# A nanobody against a cyanobacterial DUF1830 protein

The starting design was a nanobody modelled against the strands and neighbouring loops of a DUF1830 domain-containing protein from Cyanophyceae.

Target sequence: MTQTLNSLPLNYSPGILCIYSNHSNQVIIVRISNIPEWYFERVVFPGEQLLFEALPEAYLEIYRGDQNKAILAEKFPCSKLQTS

Starting nanobody: ELQLVESGGGLVQAGGSLTVSCAASGFTLSGYLMGWSRQAPGKERELVAGILGSGSTYYADTVKGRFTISRDNAKNTLYLQMNSLKPEDTAMYYCARFAGYRDSPGRGVDYWGQGTQVTVSG

Co-folded model of the target and the binder:
């Protein structure tokens, strides 16, 4: 029952199921950084959807840009993206 | 070794039903966000359904009310029950384990199965 890998969820806890859709023509980076000891960052290409679990208190940061720098464009609670 | 093996695909008449399965090995399925995607010829892969360990589910608008995702933890197997099938549901169906927590940029899926073909005629 025990797992020691940091990249695996060892304890099942009630997170919310979220979806982010990149409807733009830019590469988007999404990030959650407000949860202690947890770091979430994913690249979402144009037209892609990202299905993910988040704690209810998590905020999603939306970064736009490609080459040298990603610029924070939006920040909102993950509950805004909750699917169920 | 981690594996996702889909099965249960086949040819079915429009309006019919089919269940596809995904047997997972090398990890405990219920500890992860799991789901199904599909790819029709000449089209991009499309997210169909997802399920958390808690039982929370997601369905694409194109399949809501017709498809049901579920899992059997004792068999470590994920299912997709497809009802009221339409020709536009014709695709290769892939099981996926979605990525958990990471420190660096990544994509949203850790592992894909090889897929199982569903063909809806009519």
């Amino acid at each position: 029952m025990t797992q020691t890998l940091n990249s695996l969820p060892l304890n099942y806890s009630p997170g919310i199921l979220c979806i982010y859709s990149n409807h733009s023509n830019q590469v988007i980076i999404v990030r959650i950084s407000n949860i202690p000891e947890w770091y979430f960052e994913r690249v979402v290409f144009p037209g892609e959807q990202l299905l993910f679990e988040a704690l209810p208190e998590a905020y999603l940061e939306i970064y736009r840009g490609d080459q040298n720098k990603a610029i924070l464009a939006e920040k909102f609670p993950c509950s805004k993206l909750q699917t169920s | 070794e981690l594996q996702l093996v889909e099965s249960g695909g086949g040819l079915v008449q429009a309006g019919g039903s089919l269940t596809v399965s995904c047997a997972a090995s090398g990890f405990t399925l219920s500890g992860y966000l799991m789901g199904w995607s599909r790819q029709a010829p000449g089209k991009e892969r499309e997210l169909v359904a997802g399920i958390l360990g808690s039982g929370s589910t997601y369905y694409a608008d194109t399949v809501k009310g017709r498809f049901t995702i579920s899992r059997d933890n004792a068999k470590n197997t994920l299912y997709l029950q497809m009802n009221s099938l339409k020709p536009e549901d014709t695709a290769m169906y892939y099981c996926a384990r979605f990525a958990g927590y990471r420190d660096s940029p990544g994509r949203g899926v850790d592992y894909w199965g090889q897929g199982t073909q569903v063909t809806v005629s009519g």

Numbering runs sequentially along each chain, and residues belong to the nanobody unless labelled as the target's. L33 in CDR1, framework L47, Y58 in CDR2 and F98 in CDR3 gathered around target L51, while L52 lay against target L17 and E53. CDR3 continued across target W38 to V43, making several backbone hydrogen bonds. All structures and binding effects here were predicted by computer, not measured in a laboratory.

## The three binding loops

G53L/R102M ranked worse than the start. The backbones of G53 and R102 had hydrogen-bonded to target Y12 and Y39, respectively. Methionine removed a positive charge near target R42, which might have relieved repulsion, but the mutant could not be placed reliably, leaving the cause unclear.

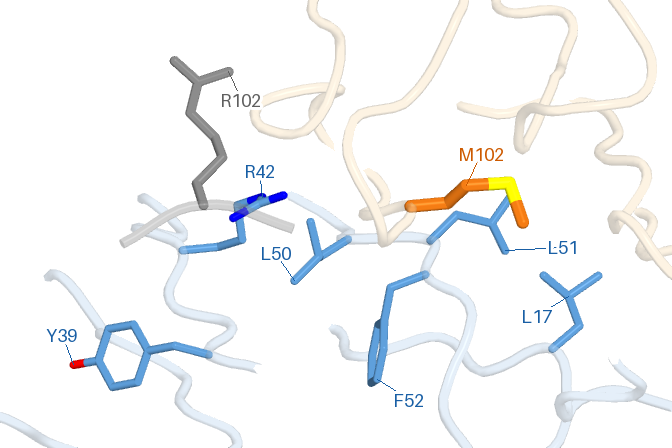
R102M overlaid on the earlier pose near target Y39 and R42, with the old side chain gray, the new one orange and target residues blue. The close-ups each come from a single predicted structure, whose polar contacts are dashed; the text goes by what most predictions agree on, which may be fewer bonds.

G53A/G106E was expected to reduce affinity. The glycines had made backbone bonds to target Y12 and V43, and no dependable pose emerged without them. Glycine permits tight approaches and unusual backbone angles, which either site may have needed.

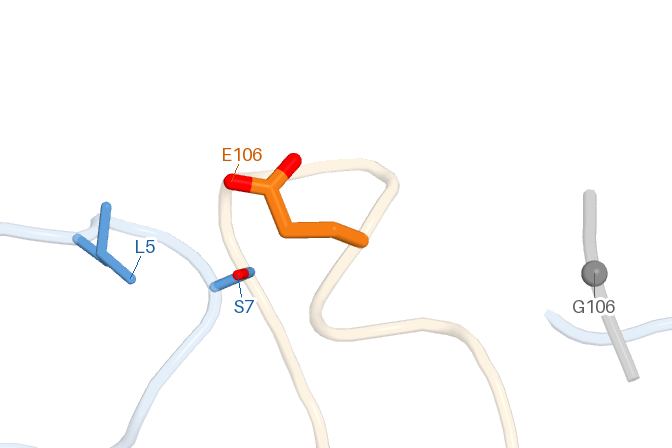
G106E overlaid on the earlier pose, with target L5 and S7.

S30E/L33Y ranked far worse. S30 had only grazed target Y12, whereas L33 had nestled against target L17, L51 and F52. A larger, more polar tyrosine may have fitted that hydrophobic patch poorly, although the pose was uncertain and the glutamate could share the blame.

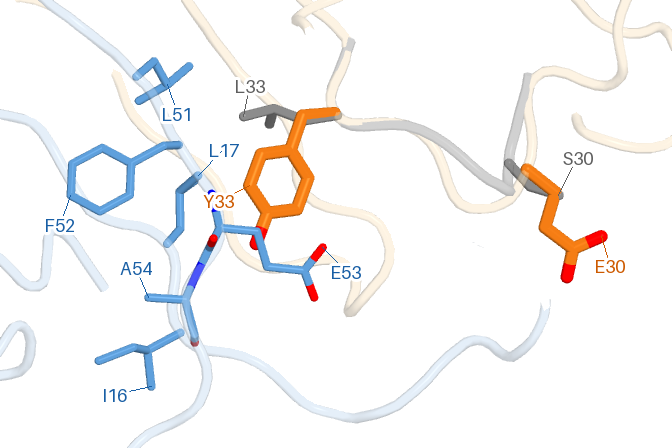
L33Y and S30E overlaid on the earlier pose, with target L17, L51 and F52.

L29F/A99F was expected to enhance affinity greatly and became the working design. Position 29 made no consistent target contact before or after. A99 had offered a backbone bond to target R42; F99 packed against target F40, R42, L50 and F52 and paired its backbone with that of target E53.

The pose shifted, too. Y101 gained backbone bonds to target W38 and E53 and contact with target L55, while G100, P105 and G106 lost their respective contacts with target R42, E41 and V43. Filling an aromatic patch plausibly helped, but neither substitution was tested alone.

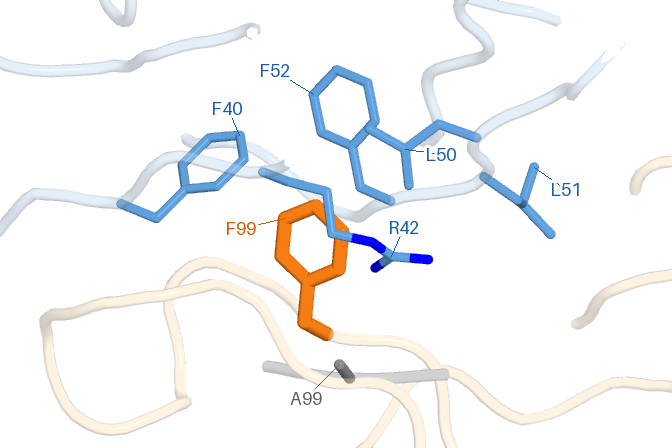
A99F among target F40, R42, L50 and F52.

## CDR3 and the edge of CDR1

S30T/R107I ranked worse than this new working design. Position 30 stayed off the target, and isoleucine leaned on target E41, which arginine had only brushed. F99 lost its backbone bond to target E53, and nonpolar contact with an acidic residue was perhaps poor compensation.

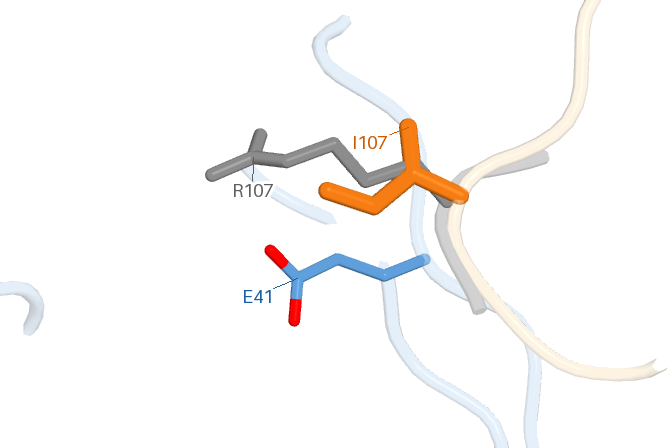
R107I beside target E41.

With Y101K/G108Y, affinity was expected to fall. Y101 had packed against target G15, W38, A54 and L55 and hydrogen-bonded to target S13, W38 and E53; lysine merely skimmed target N6 and W38. Y108 grazed target R42 and lacked glycine's backbone bond to target E41. The pose moved, and either loss could have been responsible.

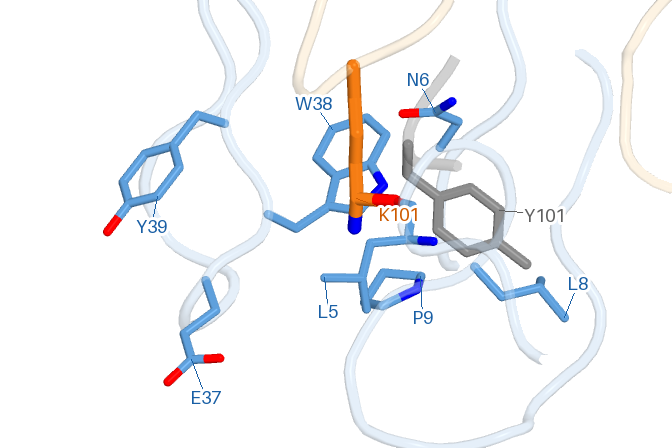
Y101K near target N6 and W38, with the old binder overlaid on the new pose.

F27L/S30R ranked worse. Neither position touched the target consistently in either design, so direct contacts offered no explanation. Although L52 gained contact with target I16, CDR3 lost backbone bonds to target E53 and E41, suggesting that CDR1 influenced how its neighbouring loop sat.

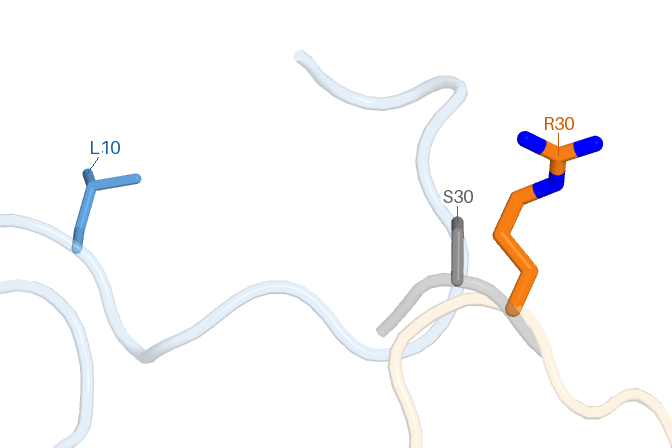
S30R with target L10.

F99A/Y101L ranked about the same and was not carried forward. Alanine gave up the ring's packing, while leucine settled against target W38 and F40. The pose shifted and recovered starting bonds, from A99 and G100 to target R42 and from G106 to target V43. Evidently the two aromatics were dispensable together, perhaps because the loop had another workable arrangement. F29 remained, so its part in the earlier gain could not be dismissed.

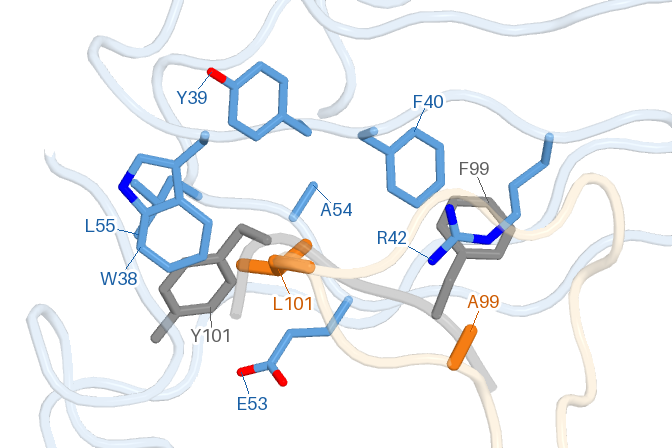
Y101L and F99A with target W38, F40, R42 and E53.

G31L/G100S ranked better and became the working design. Leucine, like the glycine before it, scarcely reached target E53. At position 100, faint contact with target W38 and E53 gave way to a hydrogen bond with the latter. A small hydroxyl suits a carboxylate partner, making serine the likelier contributor, though its effect was not isolated.

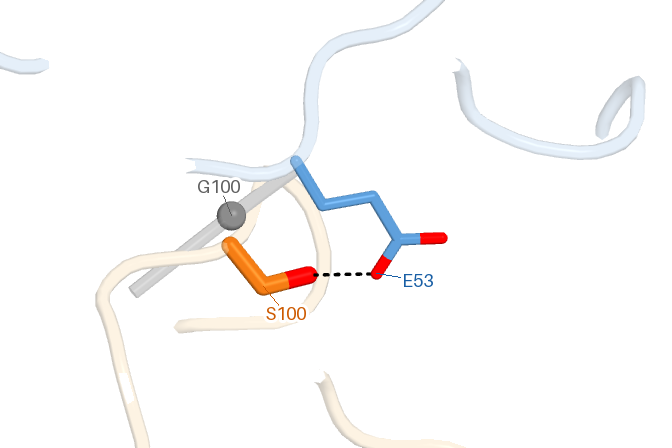
G100S beside target E53.

## CDR2 and the far end of CDR3

Y58I/P105I was expected to reduce affinity sharply. I58 kept tyrosine's partners, target I19, L51 and T83, and added target L17. P105 had rested on target W38 and Y39, but I105 met target E37 instead, and G106 lost its backbone bond to target Y39. Proline's rigid ring may have organised this turn; the loss of tyrosine's broad face could also have mattered.

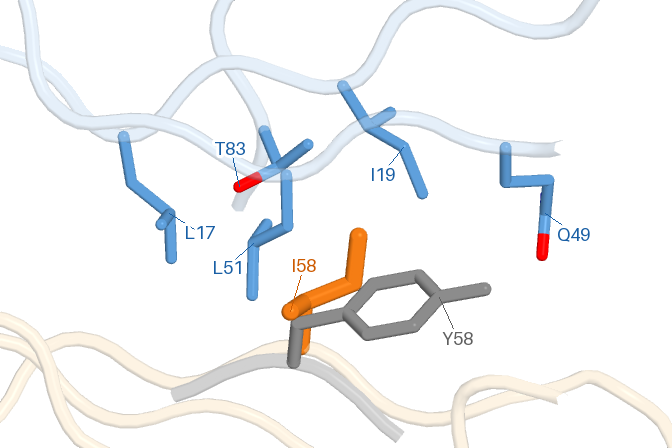
Y58I with target L17, I19, L51 and T83.

The mutant S104I/D110W ranked far worse. Position 104 had no regular partner either way. D110 had formed a salt bridge with target R42, whereas tryptophan only packed against it, and G106 lost its backbone bond to target E41. Added bulk was probably no substitute for complementary charge.

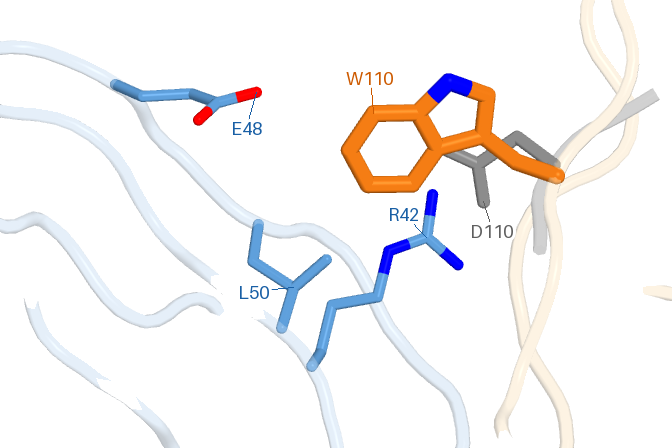
D110W with target R42, E48 and L50.

Reduced affinity was predicted for G106R/G108A. G106 had paired its backbone with target Y39 and E41, and G108 with target E41. Arginine found no lasting contact, and alanine only brushed target F40 and R42. Side chains here may have kept the loop from lying close along the target's strand.

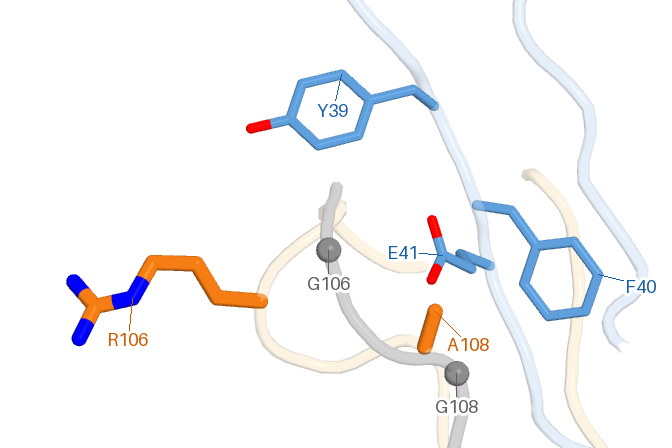
G108A and G106R with target Y39, F40 and E41.

## Around target W38, F40 and L17

F99P/V109Y left the ranking essentially unchanged and was not kept. Proline retained contact with target F40 and the backbone bond to target E53, but lacked phenylalanine's reach to target W38 and F52. Position 109 lost a faint contact with target R42, and Y101, D103 and P105 each lost an interaction with target W38. The contacts did not explain this tolerance, though proline's rigidity might have compensated.

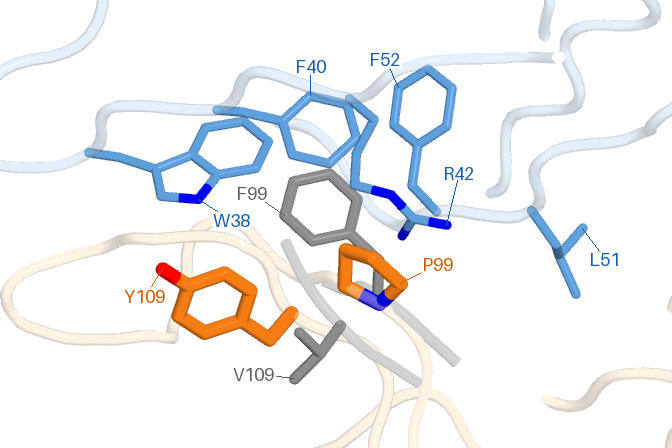
F99P and V109Y with target W38, F40, R42 and F52.

Y101G/R102K ranked far worse. Glycine lost tyrosine's packing and hydrogen bonds, keeping just a trace of contact with target W38. Lysine, though still positive, did not preserve the salt bridge that R102 by now made with target E53. The pose shifted and F99 left target W38 and F52, consistent with this pair having anchored the loop.

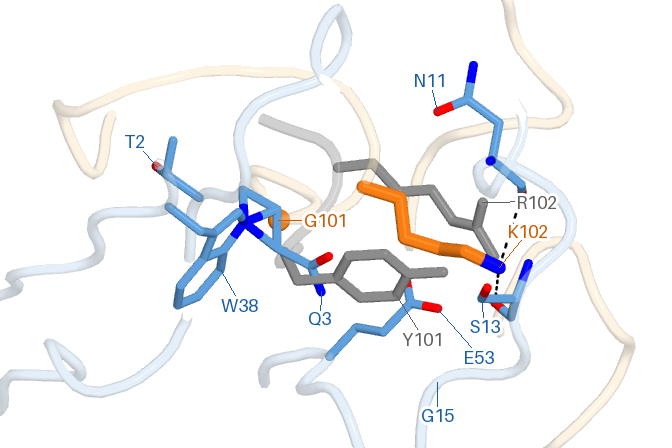
Y101G and R102K with target S13, G15, W38 and E53.

S56N/V109Y made little difference to expected affinity, so the working design stood. Before and after, position 56 lightly touched target L17 and position 109 target R42. Such peripheral sites probably had little to gain or lose.

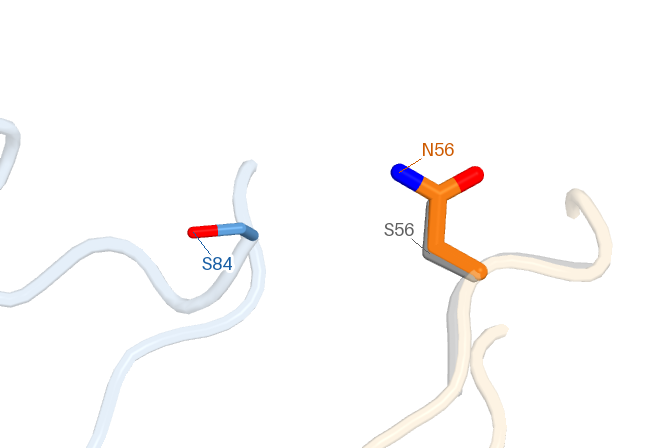
S56N with target S84.

For F99Q/D103L, a large reduction in affinity was predicted. Glutamine kept only the packing against target F40, and leucine lost the backbone bond from position 103 to target W38. Bonds from Y101 to target S13 and G106 to target E41 also disappeared. Since alanine and proline had been tolerated at 99 in other combinations, losing the aromatic ring seemed an incomplete explanation; glutamine's polarity or the change at 103 may have mattered.

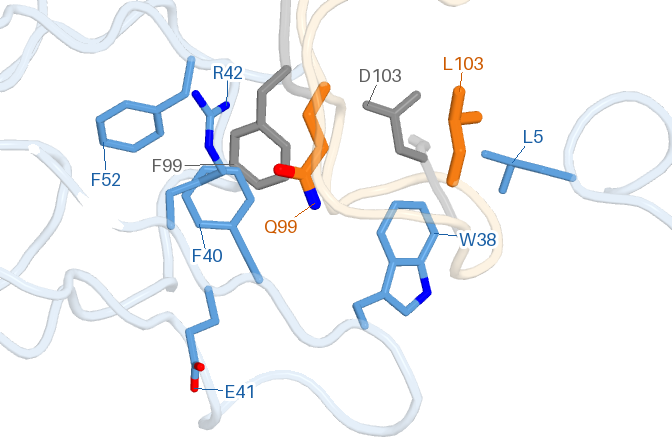
F99Q and D103L with target W38, F40 and F52.

L31N/D103G ranked worse. Position 31 remained at the fringe of target E53, but both 103 and Y101 lost backbone bonds to target W38, and new packing elsewhere did not make up the difference. Both mutants replacing D103 had now suffered, hinting that aspartate helped hold the backbone in position.

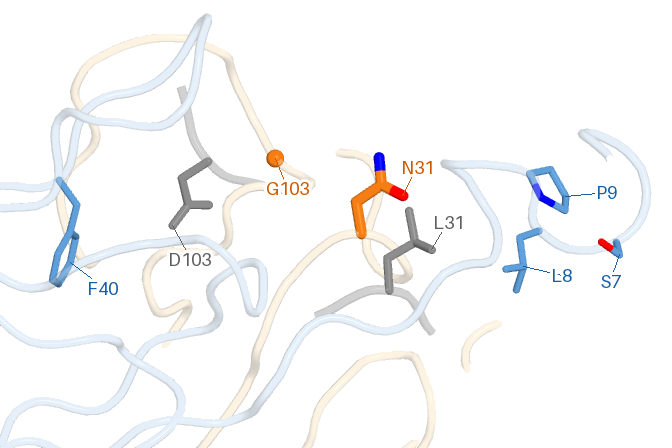
L31N and D103G with target S7, L8, P9 and F40.

L33D/F99L was expected to reduce affinity greatly. L33 had packed against target L17, L51, F52 and E53, and F99 against target W38, F40 and F52. The mutant had no trustworthy pose. Leucine at 99 was at least still hydrophobic, so the likelier problem was an aspartate in a nonpolar patch beside a glutamate.

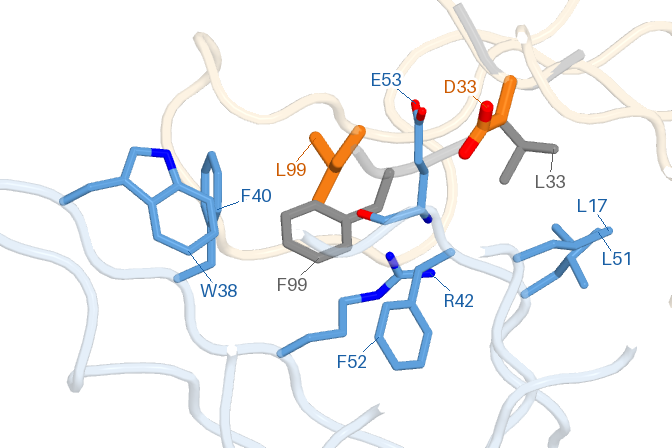
F99L and L33D overlaid on the earlier pose, with target L17, F40, L51 and F52.

## The whole interface

The best design overall carried L29F/G31L/A99F/G100S. It ranked far better than the start, and its interface was predicted with confidence.

Final nanobody: ELQLVESGGGLVQAGGSLTVSCAASGFTFSLYLMGWSRQAPGKERELVAGILGSGSTYYADTVKGRFTISRDNAKNTLYLQMNSLKPEDTAMYYCARFFSYRDSPGRGVDYWGQGTQVTVSG

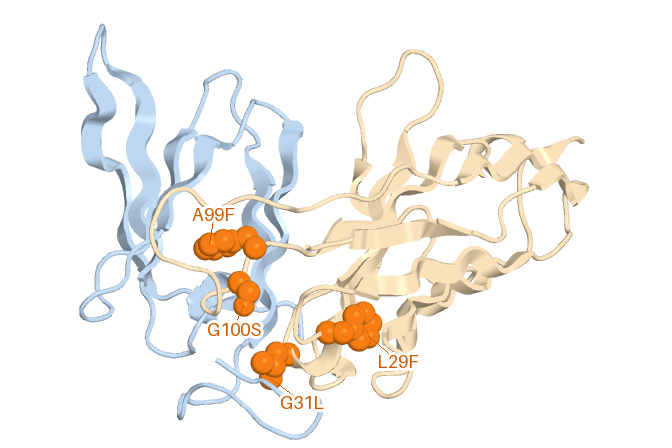
The final complex, with the target pale blue, the binder pale orange and side chains differing from the start as orange spheres.

The predictions favored hydrophobic cover over target L17, I19 and L51, supplied by L33, L47, L52, Y58 and F98. Beside it, F99 and Y101 covered the aromatic surface around target W38, although other nonpolar combinations ranked similarly. F29 and L31 accompanied the gains without clear interface roles.

Polar partners completed the preferred interface: a small hydrogen-bond donor at 100 and arginine at 102 for target E53, and an acidic side chain at 110 for target R42. D103, P105, G106 and G108 appeared to shape CDR3 for backbone pairing along target W38 to E41.

Because substitutions came in pairs, these individual preferences remained inferences. The predictions argued against charge or a bulky polar ring at 33, glycine or lysine at 101, side chains at 106 and 108, and trading the salt bridge at 110 for bulk.